Recognition of a Mesorhizobium AraC/XylS-type domain by a helical minibinder

The target, an HTH araC/xylS-type domain-containing protein from Mesorhizobium: MRDFIHAHFDEVLQLAALAALAGCSKATLIDGFKAHFGLPPTRYLIQVRIDEARRLLRRGQHVAEVAVAVGFADQSHLTRHFKAVLGVTPARYLSV

The starting binder, 64 residues long: MSRIERKLKRAVEESSTAEELEKNMEKALEEVRRRYPGSSGEKLADMVSFVLSKAAERIRRREQ

Here is the predicted structure of the unmutated complex.
């Protein structure tokens, strides 16, 4: 069941909500998360979204549609993070 | 509130003991992996597991 957009990974995970679920402060959550995963939660989630973007792109979805589907504001936002994480743009990634 | 956040909140709210939360956590992890196949789902499941494990630890301390 989707809300308003046909997106596979359009979930927005708020740091405050995660901290409330864990029963700790945001600062404590960030420190514990960094100790466990080696990077803060927001950067970790970006990697998750880029992994999902790779999957959708390889299935033939257009870059602009993928950006929204994985929770970025637009294609430009996806492209910046995609390049920062993978070293190439989505277009270059698809061209081999 | 995202779909994942709603499911996690419900799992915590429905659990009176740490054991109940751990059982509900396993169900949530299975659903995440099913919905998001591949590495994105694995990473997301690890994140969910970390958050809910902290919630279970908090409940366990109150039980003692």
């Amino acid at each position: 069941m989707r809300d308003f957009i046909h997106a596979h990974f359009d979930e927005v995970l708020q740091l405050a909500a995660l901290a409330a679920l864990a029963g700790c402060s945001k600062a404590t959550l960030i420190d514990g998360f960094k100790a466990h995963f080696g990077l803060p939660p927001t950067r970790y989630l970006i990697q998750v979204r880029i992994d999902e973007a790779r999957r959708l792109l390889r299935r033939g979805q257009h870059v602009a549609e993928v950006a929204v589907a994985v929770g970025f504001a637009d294609q430009s936002h996806l492209t910046r993070h995609f390049k920062a994480v993978l070293g190439v743009t989505p277009a270059r990634y698809l061209s081999v | 509130m995202s779909r994942i956040e709603r499911k996690l909140k419900r799992a915590v709210e429905e659990s009176s003991t740490a054991e109940e939360l751990e059982k509900n956590m396993e169900k949530a992890l299975e659903e995440v992996r099913r919905r998001y196949p591949g590495s994105s789902g694995e990473k997301l499941a690890d994140m969910v597991s970390f958050v809910l494990s902290k919630a279970a630890e908090r409940i366990r301390r109150r039980e003692q």

The site was largely helical. The target offered a nonpolar patch at Leu18, Leu21 and Ala22, an aromatic cluster at Phe33, His36 and Phe37, and a helix bearing Tyr44, Val48 and the acidic Asp51 and Glu52. The binder laid its third helix across these features, while its first two helices reached a target loop running from His8 to Gln14. Below, target residues are always identified as such, and all others belong to the binder. All structures and binding effects were model predictions, and experiments might show otherwise.

Trial 1 changed Glu5 to Trp and Leu44 to Ala. Glu5 had touched target Leu13 and hydrogen-bonded to the backbone of target Gln14, while Leu44 had rested on target Phe9. The modeled complex suggested looser binding, so the starting design remained the running best. Trp5 lay against target Gln14 and Leu18 without the hydrogen bond, and Ala44 only grazed target Val48. Either the lost bond or the lost nonpolar contact could have been responsible.

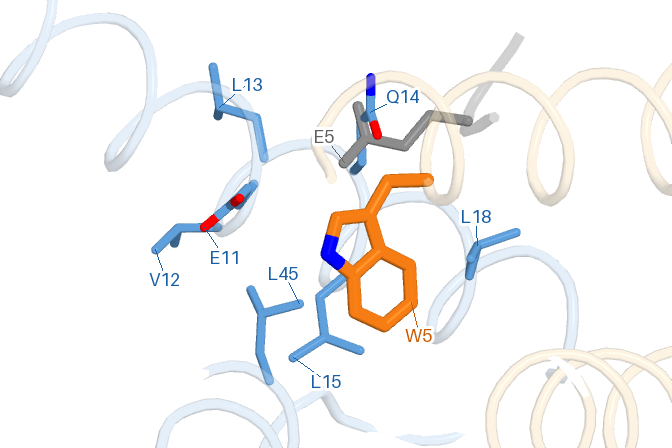
Glu5 to Trp near target Leu13, Gln14 and Leu18, with the old side chain gray, the new one orange and target residues blue. These views use one predicted model apiece and draw its polar contacts as dashes; a bond that most other predictions lack is treated as absent in the text.

Trial 2 changed Lys43 to Ala and Ile59 to Leu. Lys43 had lain along target Tyr44 and Val48 and formed a salt bridge with target Asp51; Ile59 had no lasting contact. Predicted binding deteriorated sharply, and the edits were dropped. Ala43 kept a backbone hydrogen bond to target Tyr44 but reached neither of the other partners, and Leu59 stayed off the interface. Removal of the long, positive side chain was the likelier cause.

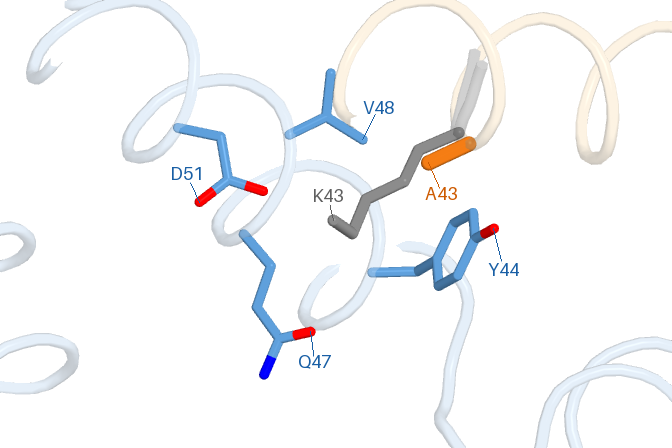
Lys43 to Ala beside target Tyr44, Val48 and Asp51.

Trial 3 changed Leu8 to Met and Lys9 to Leu. Leu8 had rested on target Leu21, which Lys9 only brushed. The predicted effect on binding was an improvement, and the variant became the running best. Both new side chains met target Leu21. Fuller burial of that leucine may have helped, although neither edit was tested alone.

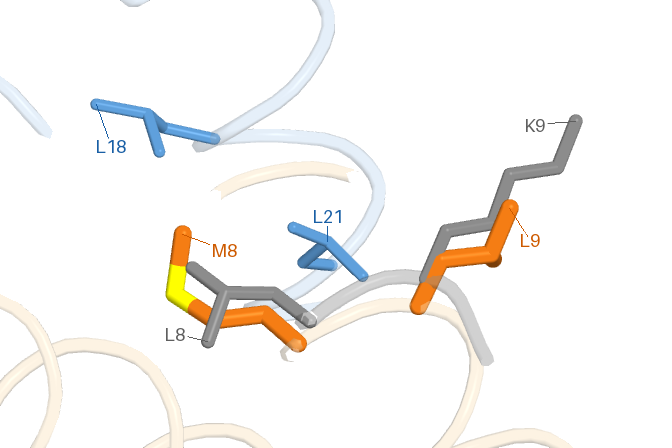
Leu8 to Met and Lys9 to Leu beside target Leu18 and Leu21.

Trial 4 changed Met8 to Ile, Leu9 to Lys and Leu29 to Ala. The first two had covered target Leu21, while Leu29 lay off the interface. According to the prediction, the binder held the target about as well as before, and the running best stood. Ile8 and Lys9 both touched target Leu21, and contacts with target Glu11 shifted. The patch apparently accepted several kinds of hydrocarbon, perhaps including the stem of a lysine.

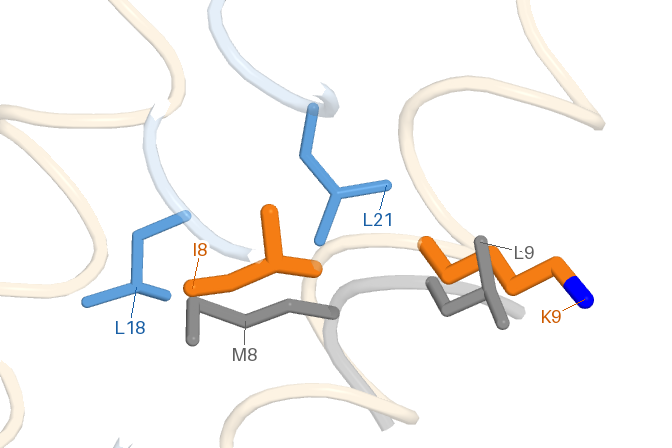
Met8 to Ile and Leu9 to Lys beside target Leu18 and Leu21.

Trial 5 changed Pro37 to Gly and Arg58 to Glu. Pro37, in a loop, had touched target Arg55, and Arg58, late in the third helix, had touched target Gly23. The pair greatly weakened predicted binding and was discarded. The variant could not be placed reliably on the target, so its contacts offered no explanation. Charge reversal and a looser loop were both possible causes.

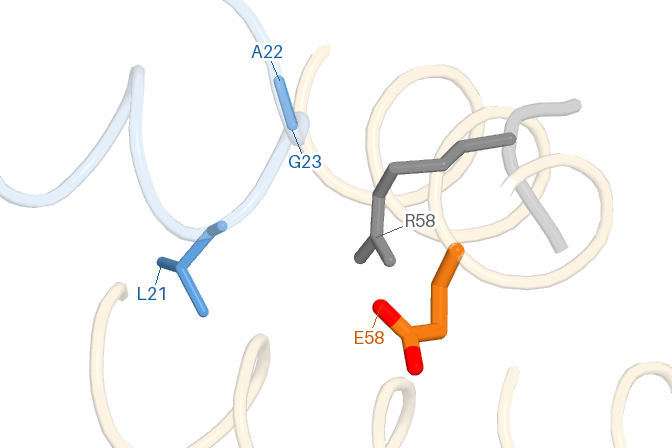
Arg58 to Glu, laid onto the earlier design's pose, near target Leu21, Ala22 and Gly23.

Trial 6 changed Leu44 to Tyr and Lys54 to Arg. These third-helix residues had met target Phe9 and Ala22, respectively. The model suggested much looser binding, and neither edit was kept. Arg54 still touched target Ala22, but Tyr44 met target Val48 in place of the phenylalanine, and Ser2 and Ile4 lost their hydrogen bonds to target Glu11. As in trial 1, replacing Leu44 may have spoiled a close fit, though a second edit again clouded the inference.

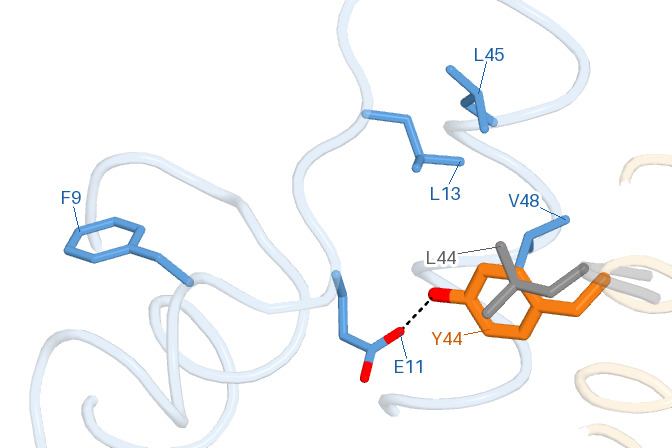
Leu44 to Tyr among target Phe9, Glu11 and Val48.

Trial 7 changed Ile4 to Arg, Ser40 to Lys and Lys54 to Met. Ile4 had lain against target Glu11 and Leu13, Ser40 had hydrogen-bonded to target Glu52, and Lys54 had touched target Ala22. Computed binding deteriorated severely, and the set was dropped. No dependable bound arrangement emerged, so the cause could not be assigned. Adding positive charges near the target's acids was evidently no guarantee of a better complex.

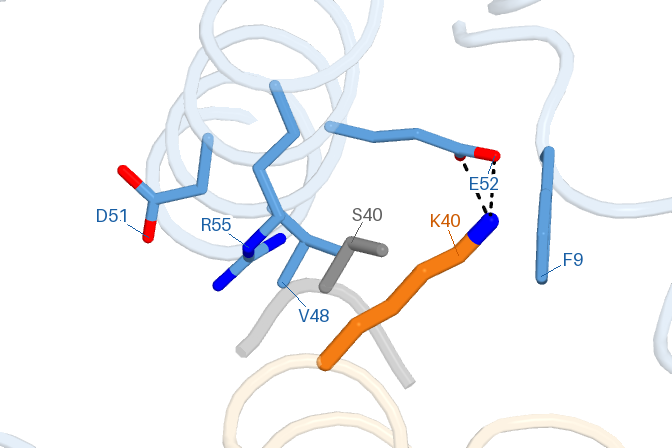
Ser40 to Lys near target Phe9, Asp51, Glu52 and Arg55.

Trial 8 changed only Ala55 to Leu, at a third-helix position that had grazed target Leu21 and Ala22. The predicted effect was a large reduction in binding, and alanine stayed. The model found no convincing placement for the variant. Probably the helices approached too closely here to admit a leucine.

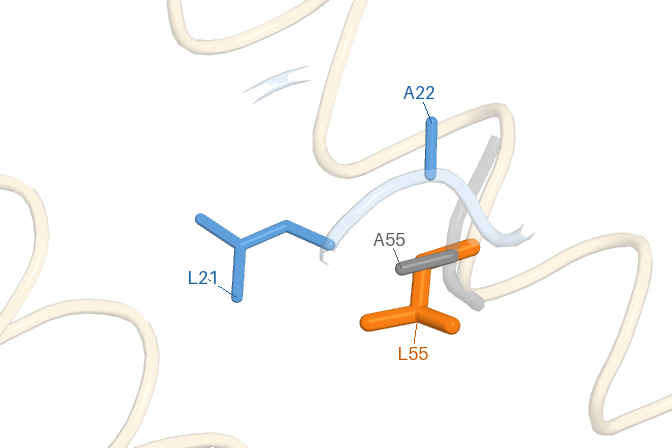
Ala55 to Leu opposite target Leu21 and Ala22.

Trial 9 changed Ser2 to His, Glu5 to Tyr and Phe50 to Thr. Ser2 and Glu5 had hydrogen-bonded to the target loop, and Phe50 had nestled among target Gly32, Phe33, His36 and Phe37. By the prediction, the edits made the binder far worse at holding the target, and they were discarded. Its position became uncertain. A small, polar threonine would fill the aromatic cluster poorly, but the other edits may have contributed.

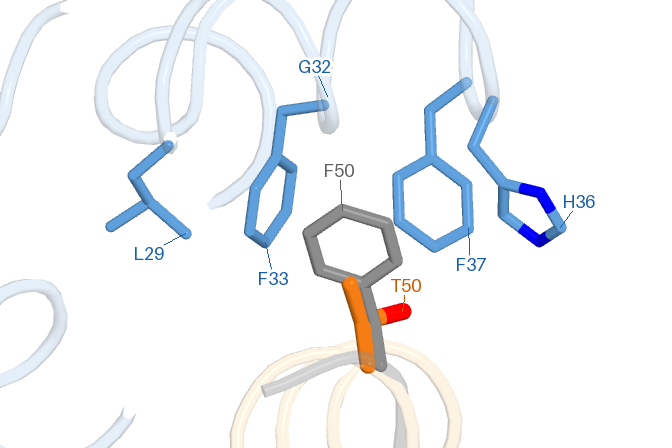
Phe50 to Thr among target Gly32, Phe33, His36 and Phe37.

Trial 10 changed Val12 to Phe in the first helix, where valine had lightly touched target Leu21. The edit greatly weakened modeled binding and was not retained. No trustworthy complex was available to inspect, but the ring plausibly crowded either the target or the binder's own helices.

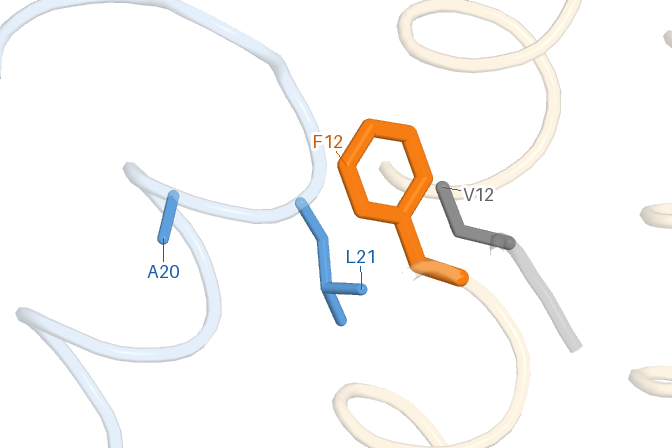
Val12 to Phe near target Ala20 and Leu21.

Trial 11 changed Ser40 to Ala. Early in the third helix, the serine had touched target Val48, Asp51 and Glu52, hydrogen-bonding to the last. The modeled complex suggested essentially unchanged binding, and the running best stood. Ala40 stayed against both acids without the hydrogen bond, which implied that the hydroxyl had contributed little.

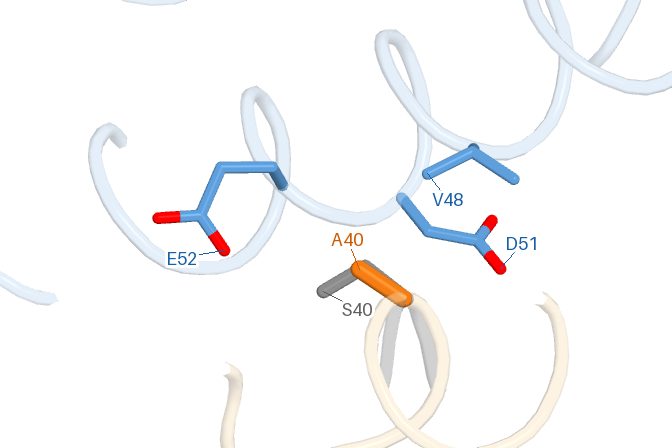
Ser40 to Ala beside target Val48, Asp51 and Glu52.

Trial 12 changed Pro37 to Gly, Ser40 to Leu and Lys43 to Arg. The old residues had engaged target Arg55, Glu52 and Asp51, respectively. Predicted binding improved, and this became the running best. Leu40 spanned target Phe9 and Glu52, while Arg43 kept the salt bridge and added a hydrogen bond to target Gln47. Gly37 hardly met the target, but nearby Arg35 gained a backbone-to-backbone hydrogen bond with target Ala7. Added burial, hydrogen bonding and loop freedom could each have helped.

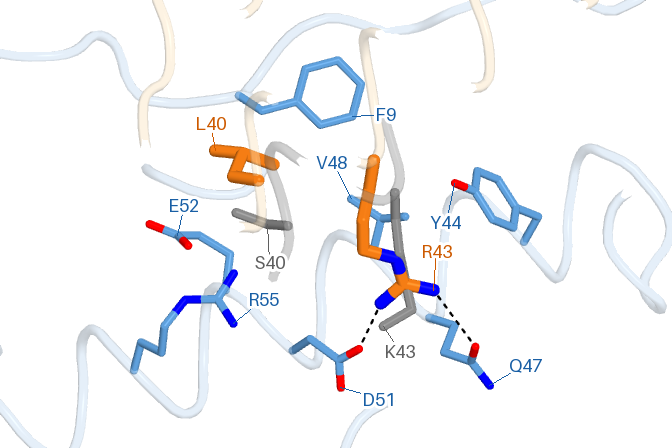
Lys43 to Arg and Ser40 to Leu near target Phe9, Gln47, Asp51 and Glu52.

Trial 13 changed Asp46 to Glu, lengthening a third-helix side chain that had leaned on target Phe37. The computed effect was a large reduction in binding, so aspartate stayed. Glu46 still met that ring, but Ile4 lost target Phe9 and Arg35 lost target Ala7. The extra methylene may have shifted the whole binder; the local contact alone did not explain the result.

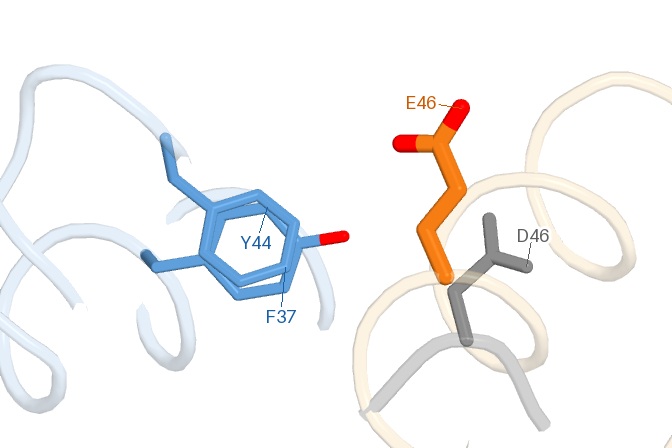
Asp46 to Glu beside target Phe37 and Tyr44.

Trial 14 changed Arg58 to Asn, where arginine had lain against target Gly23. According to the prediction, the binder became much worse at holding the target, and the edit was dropped. Asn58 hydrogen-bonded to the backbone of target Ala22 and Gly23, yet Ile4 and Tyr36 both left target Phe9. The shorter side chain may have made its bonds at the expense of the far end of the interface. With Gly37 now tolerated, suspicion for trial 5 also fell on the loss of Arg58.

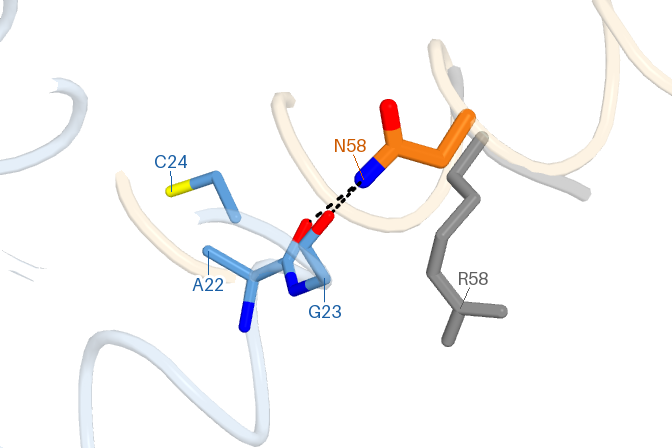
Arg58 to Asn near target Ala22, Gly23 and Cys24.

Trial 15 changed Ser2 to Trp, Phe50 to Val and Ala55 to Phe. Ser2 had touched target Glu11, Phe50 had occupied the aromatic cluster, and Ala55 had skimmed target Leu21 and Ala22. The edits severely weakened predicted binding and were discarded. The model settled on no reliable arrangement. The result echoed trials 8 and 9, suggesting too much bulk at position 55, too little at position 50, or both.

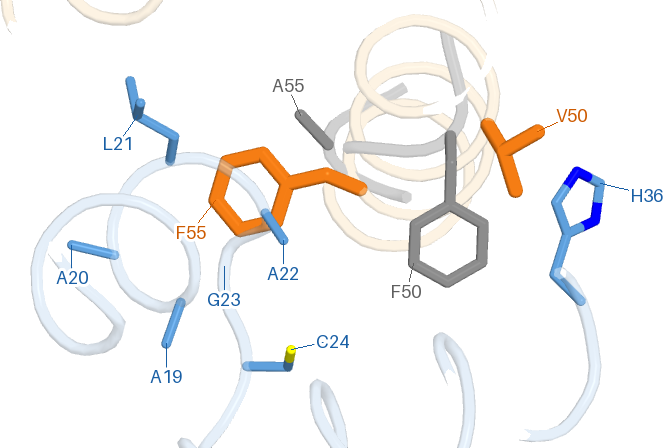
Phe50 to Val and Ala55 to Phe, laid onto the earlier design's pose, near target Leu21, Ala22 and His36.

Trial 16 changed Ile4 to Val, Met8 to Asp and Lys54 to Gln. The old side chains had met target Phe9, Leu21 and Ala22, respectively. The modeled complex suggested far looser binding, and the running best stood. The binder sat differently, with Val4 and Asp8 off the target and Gln54 reaching target Leu29 and Gly32. The cost of burying a carboxylate against target Leu21 was a plausible cause, though it was not isolated.

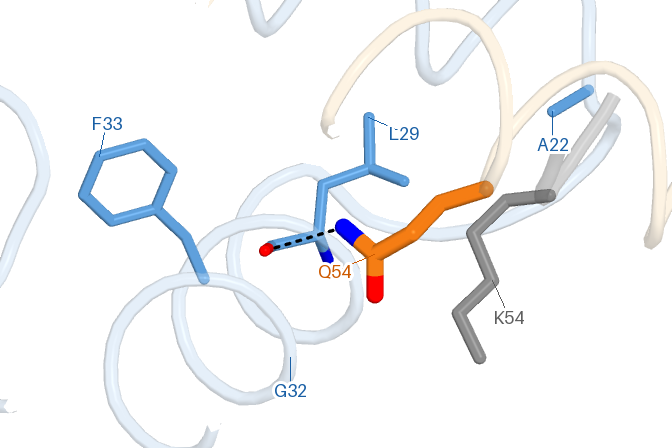
Lys54 to Gln with target Ala22, Leu29, Gly32 and Phe33.

Trial 17 changed Lys54 to Met, where lysine had rested on target Ala22. Predicted binding improved, and the variant became the running best. Met54 touched the same alanine, so the gain probably came from placing an uncharged chain of similar length on a nonpolar surface. The same edit had appeared in trial 7, whose loss therefore more likely arose from Arg4 or Lys40.

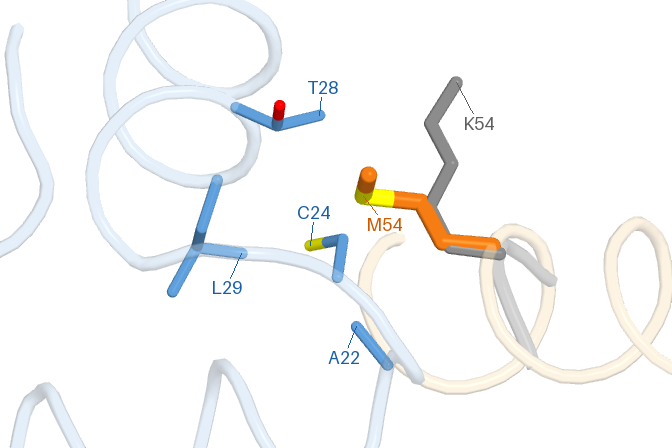
Lys54 to Met near target Ala22, Cys24, Thr28 and Leu29.

Trial 18 changed Leu40 to Ser and Arg43 to Lys. Leu40 had touched target Phe9 and Glu52, and Arg43 had paired with target Asp51. The predicted effect was a large reduction in binding, and neither edit was kept. Ser40 regained its hydrogen bond and Lys43 held the salt bridge, but Ile4 left target Phe9, and Arg35 and Tyr36 no longer lay against target Ala7. Leucine, arginine or both apparently helped to seat the binder against the target loop.

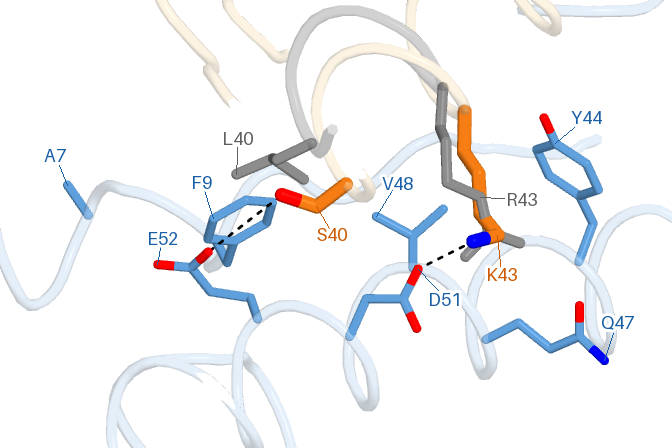
Arg43 to Lys and Leu40 to Ser near target Ala7, Phe9, Asp51 and Glu52.

The best design overall was that of trial 17: MSRIERKMLRAVEESSTAEELEKNMEKALEEVRRRYGGSLGERLADMVSFVLSMAAERIRRREQ

It carried Leu8 to Met, Lys9 to Leu, Pro37 to Gly, Ser40 to Leu, Lys43 to Arg and Lys54 to Met. Its interface was modeled with confidence, and its predicted binding was far better than that of the start.

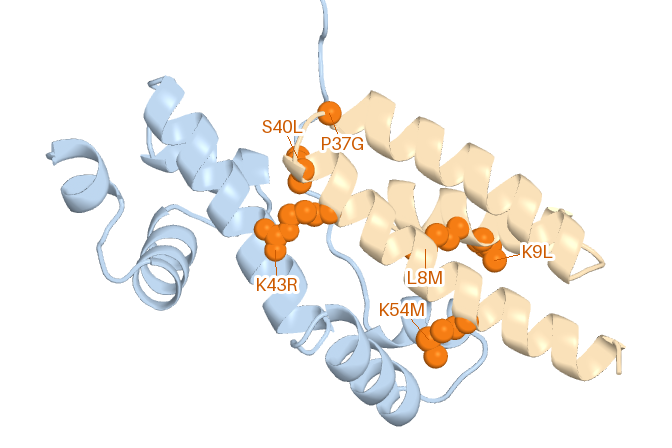
The final complex, with the target pale blue, the binder pale orange and side chains that differ from the start as orange spheres.

The predictions favored a binder that covered target Leu21 and Ala22 with medium-sized nonpolar side chains at positions 8, 9 and 54, while keeping Val12 and Ala55 small. They favored an aromatic Phe50 in the target's aromatic cluster, leucines at 40 and 44 around target Phe9, and a long positive residue at 43 reaching target Asp51, although these preferences came from combined edits. They also favored keeping the short Asp46 and the long Arg58, along with the hold of Ile4, Arg35 and Tyr36 on the target loop. The changes to avoid were added bulk at 12 or 55, probably an acid at 8 or a small residue at 43 or 50, and any new local contact that came at the cost of that loop.